Designing a minibinder against NusB

The target is the transcription antitermination protein NusB from a Gammaproteobacteria bacterium.

Target sequence: MNKPSSSVAQSSPRHRRQSRRVLLQAIYQWDMAGSTEKDMVQFFTDEGSLDKADKRYFHDCLHGVMRGVKDLDRAFEPYLDRTLSELNPVERSCLRAGCYELIEREDVPFKVIINEWVDLAKLFGAQDSYRYINAVLDAVARTAREREE

Starting binder sequence: QKKKSEIAEEALEVIRALRKLFTLLWEIAEDVYEEKKDDKDKGPKGGGDHKKVKDDGDIVEILKEIIKILMEIITEAMRKYKKKVKKEDQ

Predicted starting complex, target first:
């Protein structure tokens, strides 16, 4: 695989970082308020949040998380020290998105995925949430990315 | 004369405005956080090790508190809206 995709416009690491920033917001709003995927895409498009994002990456990840949330929760739940509902909503959103990327986005190195979601958890999570996110995602990666070490 | 549907539409407009404010504050928090990281790398000694944990952390923490409260308000407003719409359809 010499070139990742044919849609090279807005497909850099910086564009994917913007996609993750918007993705966290979208998953958080969906978790709390129950918005639809169409509503989320329309809203963030109208706000200009996706102008500097990798839109395809955003759409794929949002769709994958919303459609597969039960399987994602099942994948990381064994590594929690509390129940799913006791998680801070930002933590839960980071775990869902990070877990999705670890399982479904093999084109992204697992260390990059973990670092990116830990960084977002540093900003928006509670004190020390990022350490918890790192530990849980690392445990998921040991299973989902066993060959990548 | 103003039916429940007009009241429901006004409620949605308020919720939409609150979501815009939420997104704005969220992006401001990200920009403040990113600006702090860039300034930390300007000088070999200029960054300091107390950066975001002490001073800039206070500003970011305040924004995070406001963002959290705003999301709770949006969530509750949406819950009440859904109940009103569902009750009228029944």
């Amino acid at each position: 695989m010499n070139k990742p995709s044919s849609s090279v416009a807005q497909s850099s690491p910086r564009h994917r970082r913007q996609s993750r920033r918007v993705l966290l917001q979208a998953i958080y709003q969906w978790d709390m308020a129950g918005s639809t995927e169409k509503d989320m895409v329309q809203f963030f498009t109208d706000e200009g949040s996706l102008d500097k994002a990798d839109k395809r990456y955003f759409h794929d990840c949002l769709h994958g998380v919303m459609r597969g949330v039960k399987d994602l929760d099942r994948a990381f739940e064994p590594y929690l020290d509390r129940t799913l509902s006791e998680l801070n909503p930002v933590e839960r959103s980071c775990l869902r998105a990070g877990c999705y990327e670890l399982i479904e986005r093999e084109d992204v190195p697992f260390k990059v995925i973990i670092n990116e979601w830990v960084d977002l958890a540093k900003l928006f999570g509670a004190q020390d949430s990022y350490r918890y996110i790192n530990a849980v995602l690392d445990a998921v990666a040991r299973t989902a990315r066993e060959r990548e070490e | 004369q103003k039916k429940k549907s007009e009241i429901a539409e006004e409620a949605l407009e308020v919720i939409r405005a609150l979501r815009k404010l939420f997104t704005l504050l969220w992006e401001i928090a990200e920009d403040v956080y990113e600006e702090k990281k860039d300034d930390k790398d300007k000088g070999p000694k200029g960054g300091g090790d107390h950066k975001k944990v002490k001073d800039d952390g206070d500003i970011v923490e305040i924004l995070k508190e406001i963002i959290k409260i705003l999301m709770e308000i949006i969530t509750e407003a949406m819950r009440k809206y859904k109940k009103k719409v569902k009750k009228e359809d029944q």

All structures and binding effects described here are computed predictions rather than measurements.

Round 1. F22Y adds a hydroxyl to a ring on the binder's first helix that rests against target Y28 and Q29. Predicted binding goes down, so the starting design remains the current lead. The variant cannot be placed reliably on the target, but the hydroxyl may crowd the site or be buried without a partner.

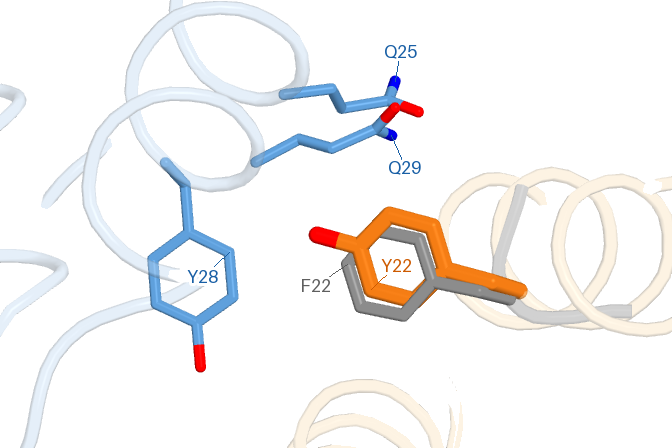
F22Y is shown near target Q25, Y28 and Q29, with the old side chain gray, the new one orange and target residues blue. Each close-up shows one of several predicted models, with close polar atoms joined by dashes; the description keeps to bonds found in a majority of the models.

Round 2. T23M lengthens a first-helix residue that only grazes target Q25, Q29, F43, F44 and S49. Modelled recognition of the target is poorer, and the substitution is dropped. No dependable binding arrangement emerges. A small residue with so many near neighbours may have little room to grow.

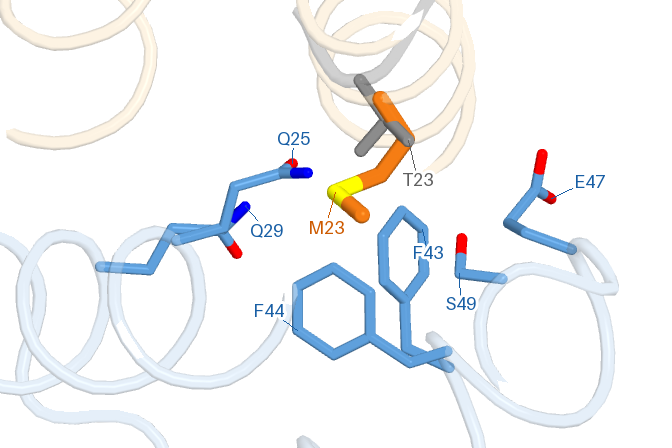
T23M is overlaid on the earlier pose, near target Q25, Q29, F43, F44 and S49.

Round 3. K64Y replaces a second-helix lysine that lies against target L123 and F124 and hydrogen-bonds to the backbone of L123 and G125. It leaves the binder's predicted hold far looser than the current lead's, and is discarded. The variant's placement is uncertain. Lysine's flexible chain can bring an amine to backbone carbonyls where a target helix ends, which a rigid ring probably cannot imitate.

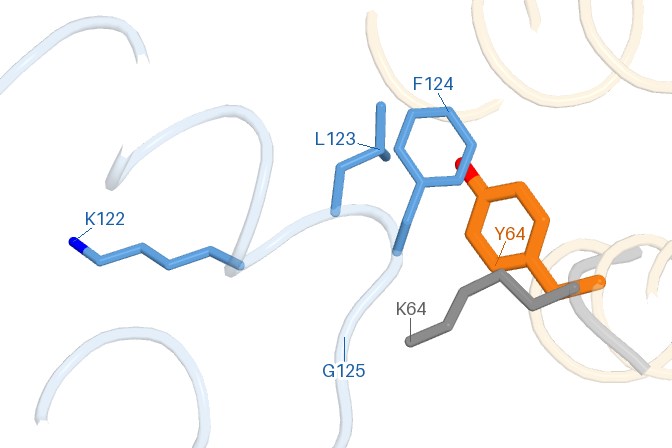
K64Y is shown beside target L123, F124 and G125.

Round 4. R19H changes a first-helix arginine that hydrogen-bonds to target Q29, forms a salt bridge with D39 and touches F43. Binding is predicted to fall, and the lead stands. The model offers no trustworthy complex, though histidine's short, stiff side chain may be unable to reach suitable polar partners.

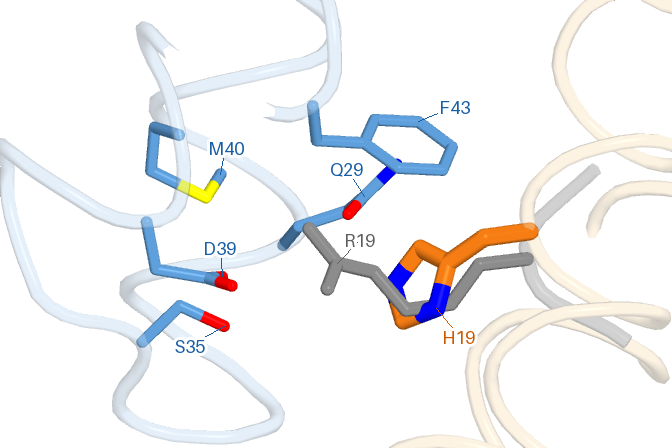
R19H is overlaid on the earlier pose, near target Q29, D39 and F43.

Round 5. K64L puts leucine in place of the lysine that contacts target L123 and F124 and bonds to the nearby backbone. Computed recognition is poorer, so lysine stays. Leucine keeps both nonpolar contacts but cannot make the hydrogen bonds. Elsewhere, binder K20 gains contact with target F43, while binder K82 loses its bond to the A33 backbone. Together with K64Y, this suggests that the amine matters.

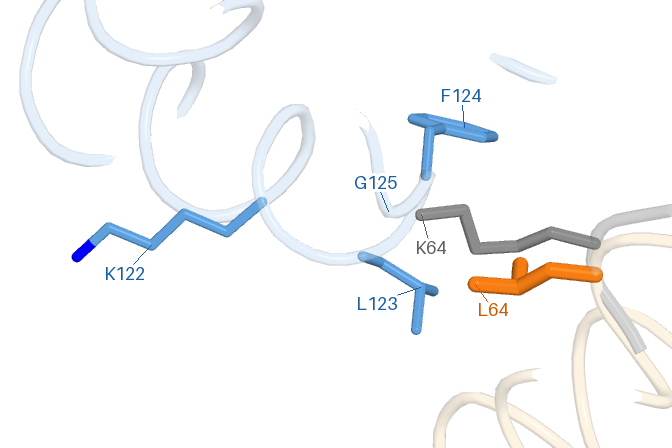
K64L is shown beside target L123, F124 and G125.

Round 6. M71Q makes a polar residue of a second-helix methionine that touches target Y28, Q29 and M32. The modelled hold tightens, and this variant becomes the current lead. Glutamine retains the Y28 and M32 contacts but leaves Q29. Binder K20 now meets target F43, and the salt bridge to target R21 passes from binder E30 to E34. These contacts do not clearly explain the gain, although an amide may suit this partly polar surface.

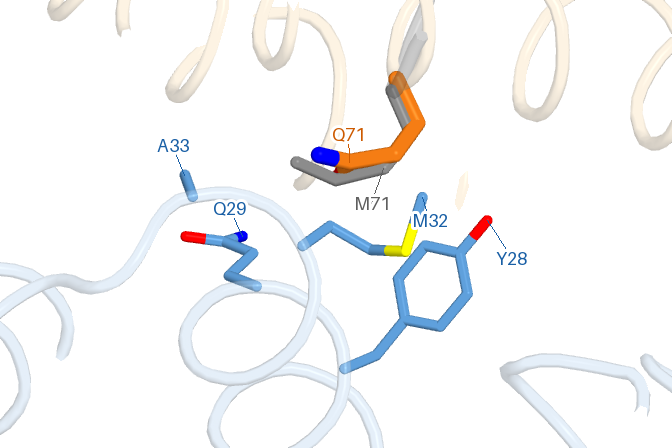
M71Q is shown with target Y28, Q29 and M32.

Round 7. Y33I exchanges a first-helix ring lying against target L123 for a branched aliphatic side chain. Predicted binding drops, and tyrosine is kept. Isoleucine still touches L123, but binder E30 no longer does, and binder E27 loses its hydrogen bond to target S49. E30 regains its salt bridge to target R21. The broader ring may seat this end of the helix better.

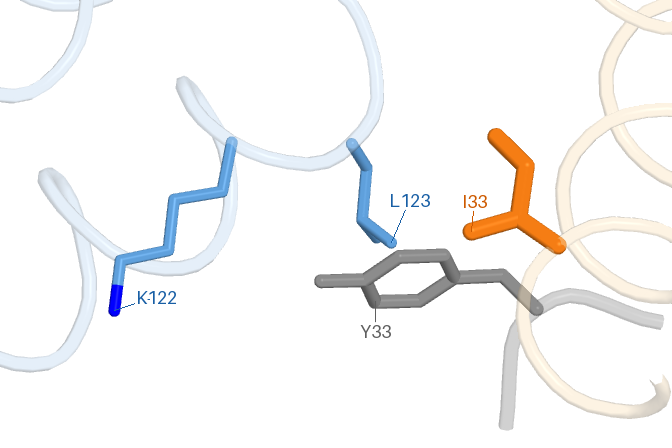
Y33I is shown beside target K122 and L123.

Round 8. R19Q puts a neutral amide in place of the arginine that engages target Q29, D39 and F43. Predicted recognition is far better, making this design, with M71Q and R19Q, the current lead.

The binder shifts on the target. Its Q19 hydrogen-bonds to target Q25 and S49 and nestles against F43, F44 and E47. Binder I15 gains contact with F43, R16 with E47, and K20 forms a backbone hydrogen bond with E47, while binder F22 leaves Y28 and Q29. Glutamine both donates and accepts hydrogen bonds, and probably fits this site in a way that neither arginine nor histidine does. The original salt bridge thus appears dispensable.

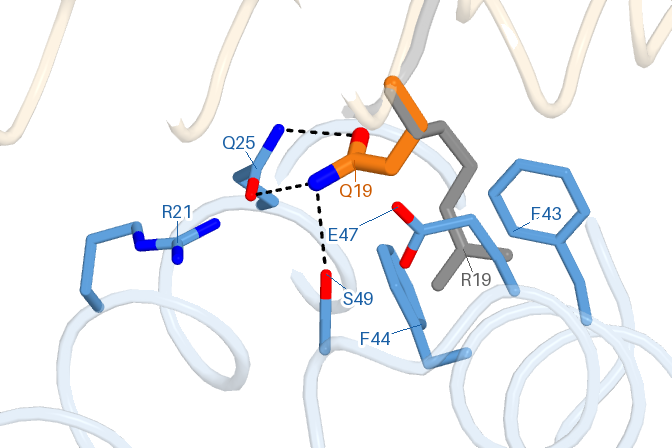
R19Q is shown with the old binder overlaid on the new pose, near target Q25, F43, F44, E47 and S49.

Round 9. T75A trims a second-helix threonine that now sits against target Y28 and Q29. The expected hold is far looser than the current lead's, and the substitution is rejected. No reliable complex is obtained. Although alanine favors helices, it may leave a gap where threonine's branch met the target.

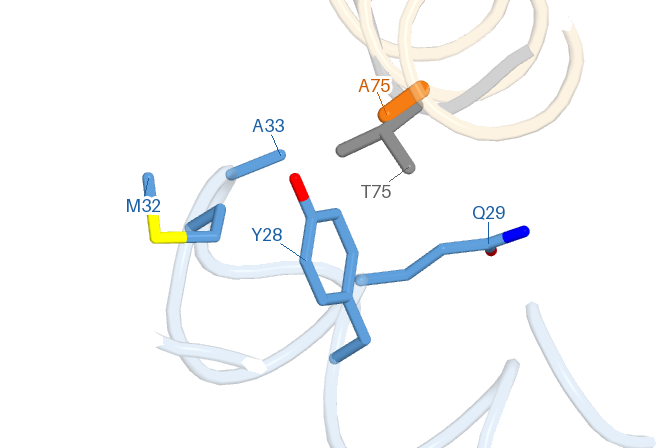
T75A is overlaid on the earlier pose, near target Y28 and Q29.

Round 10. R79K swaps one positive residue for another on the second helix, where the arginine touches target A33. Predicted binding stays about level, and the lead is unchanged. Lysine preserves that contact, though binder R16 slips off target F43. Either long side chain seems able to cover the small alanine.

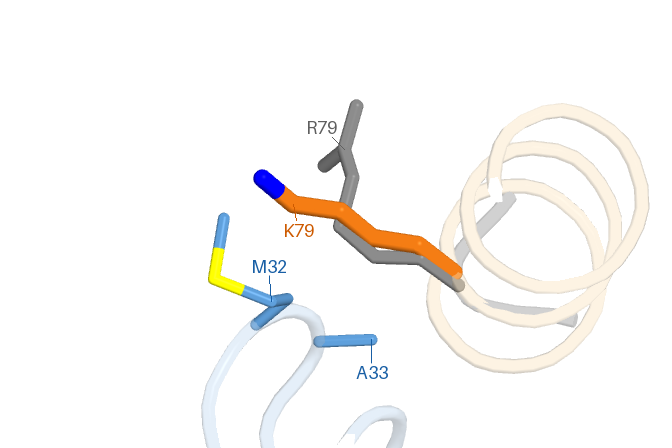
R79K is shown beside target M32 and A33.

Round 11. F22M replaces the binder ring, which now contacts target Q25 and F124, with a flexible nonpolar chain. Modelled recognition is far poorer, so phenylalanine stays. Methionine only brushes Q25 and misses F124. Binder T23 and W26 gain contacts with target E47 and L24 respectively, but binder I15 leaves F43, and R16 loses both E47 and its salt bridge to D46. The flat ring probably helps position the whole helix.

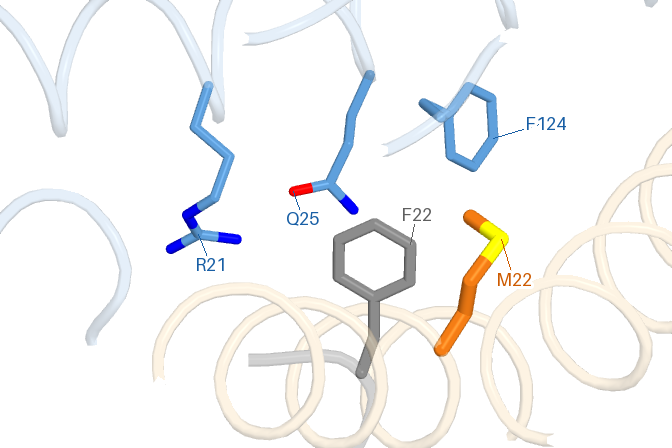
F22M is shown with target R21, Q25 and F124.

Round 12. F22S puts a small polar residue at the same position, where phenylalanine meets target Q25 and F124. The predicted hold is much looser, and the variant is set aside. Its position on the target is unresolved. The results with tyrosine, methionine and serine suggest a preference for phenylalanine's particular shape and nonpolar ring, though tyrosine was tried only in the earlier pose.

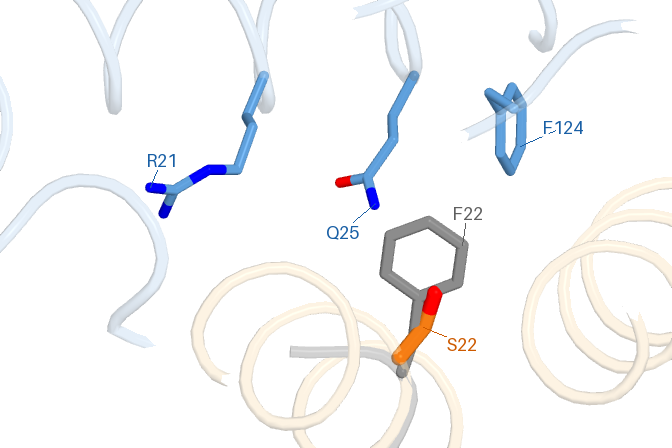
F22S is shown with target R21, Q25 and F124.

Round 13. A29H enlarges a first-helix alanine that makes only glancing contact with target L123. Computed binding falls sharply, and alanine is retained. The model cannot settle on a complex. As at binder position 23, light contact may reflect a tight space with no room for a larger group.

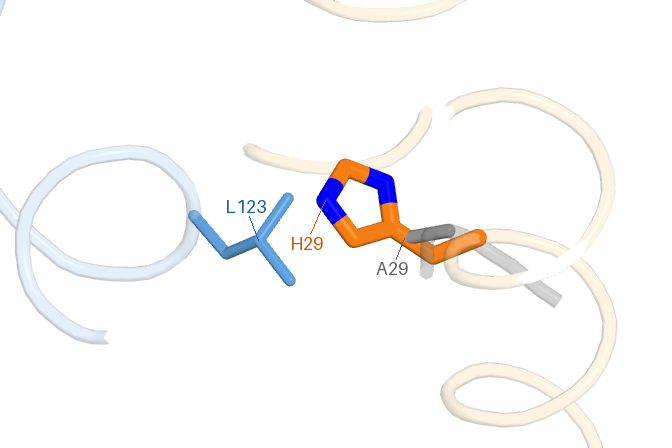
A29H is overlaid on the earlier pose, beside target L123.

Round 14. I15T makes a first-helix residue resting on target F43 smaller and more polar. Predicted recognition is essentially intact, but the lead is not replaced. Threonine still touches F43. Binder I74 also reaches that ring and binder E30 gains a salt bridge to target R17, while binder K82 loses some contact with D39. Threonine's similar branching may be enough here.

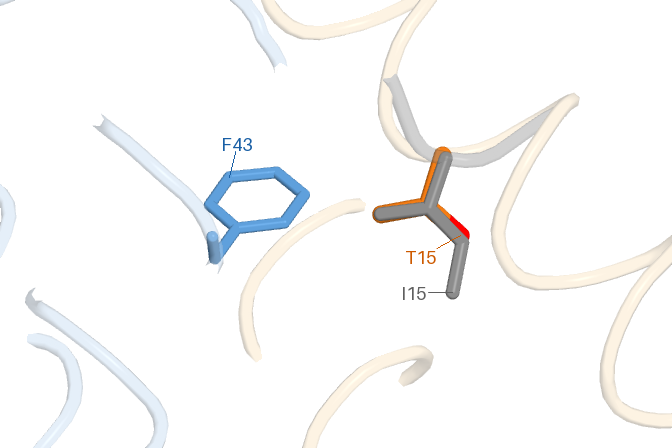
I15T is shown beside target F43.

Round 15. E30Y replaces a first-helix glutamate touching target L123 with an aromatic residue. It leaves the modelled hold far looser, and is not carried forward. Tyrosine contacts target R21, L120, L123 and F124, but the binder moves. Its K20 and T23 gain contact with F43, and T23 bonds to Q25, while I15 and R16 lose F43 and R16 loses its salt bridge to D46. The ring's local gains apparently come at the cost of the fit farther along the helix.

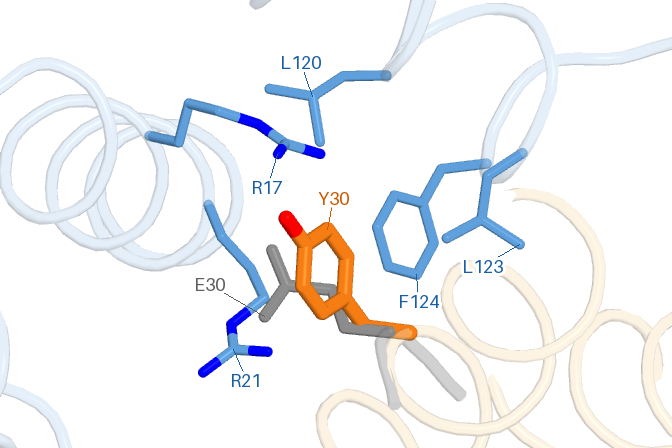
E30Y is shown with the old binder overlaid on the new pose, near target R21, L120, L123 and F124.

Round 16. K20D reverses the charge of a first-helix lysine that lies against target E47 and shares a backbone hydrogen bond with it. Predicted binding goes down steeply, and the lead stands. Aspartate loses those contacts and places a negative charge close to E47. Binder R16 also leaves target F43 and E47, and binder Q19 loses its bond to S49. Repulsion probably disturbs the neighbouring contacts.

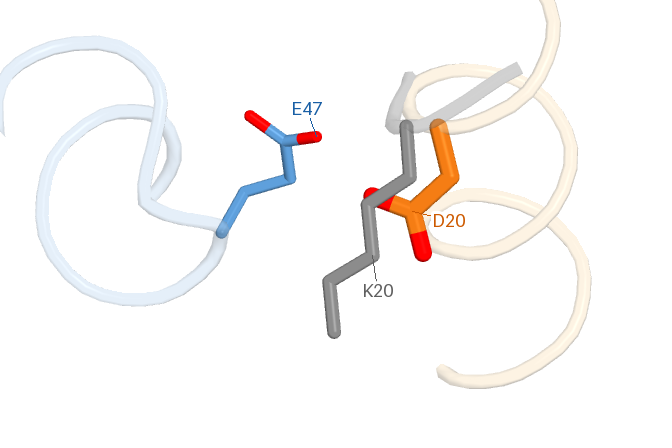
K20D is shown beside target E47.

Round 17. K20R keeps the positive charge on the binder residue that touches and hydrogen-bonds to target E47. Computed recognition is about the same, so lysine remains. Arginine bonds to the E47 backbone, though with less close packing. The contrast with aspartate suggests that a long, positive side chain matters more than which one is used.

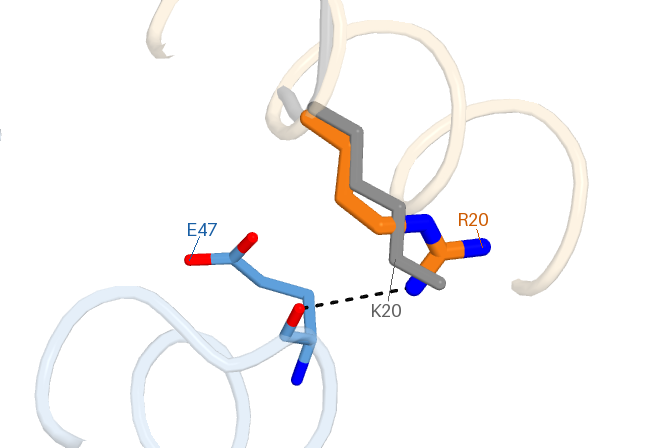
K20R is shown beside target E47.

The best design overall is the round 8 lead, carrying M71Q and R19Q. It is predicted to bind far better than the starting design, with a confidently modelled interface.

Final binder sequence: QKKKSEIAEEALEVIRALQKLFTLLWEIAEDVYEEKKDDKDKGPKGGGDHKKVKDDGDIVEILKEIIKILQEIITEAMRKYKKKVKKEDQ

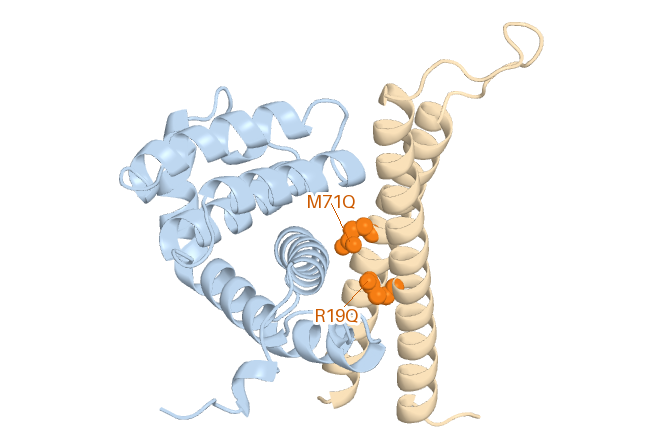
The final complex is shown with the target pale blue, the binder pale orange and the side chains that differ from the start as orange spheres.

For this target, the predictions favor a first helix anchored by glutamine at binder position 19, bonding to target Q25 and S49 beside F43 and F44. Position 20 suits lysine or arginine facing target E47, and binder R16 pairs with D46. Farther along, the target patch around L123 and F124 favors phenylalanine at binder position 22 and tyrosine over isoleucine at 33. Binder W26 also covers this patch, though it was never varied.

On the second helix, the predictions favor lysine at 64 to reach the target backbone, glutamine at 71, which bonds to target Q25 in the final pose, and threonine at 75 against Y28 and Q29. Binder positions 15 and 79 tolerate threonine and lysine respectively. The changes to avoid are a negative charge at 20, added bulk at 23, 29 or 30, trimming 75, and giving up the phenylalanine at 22 or the amine at 64.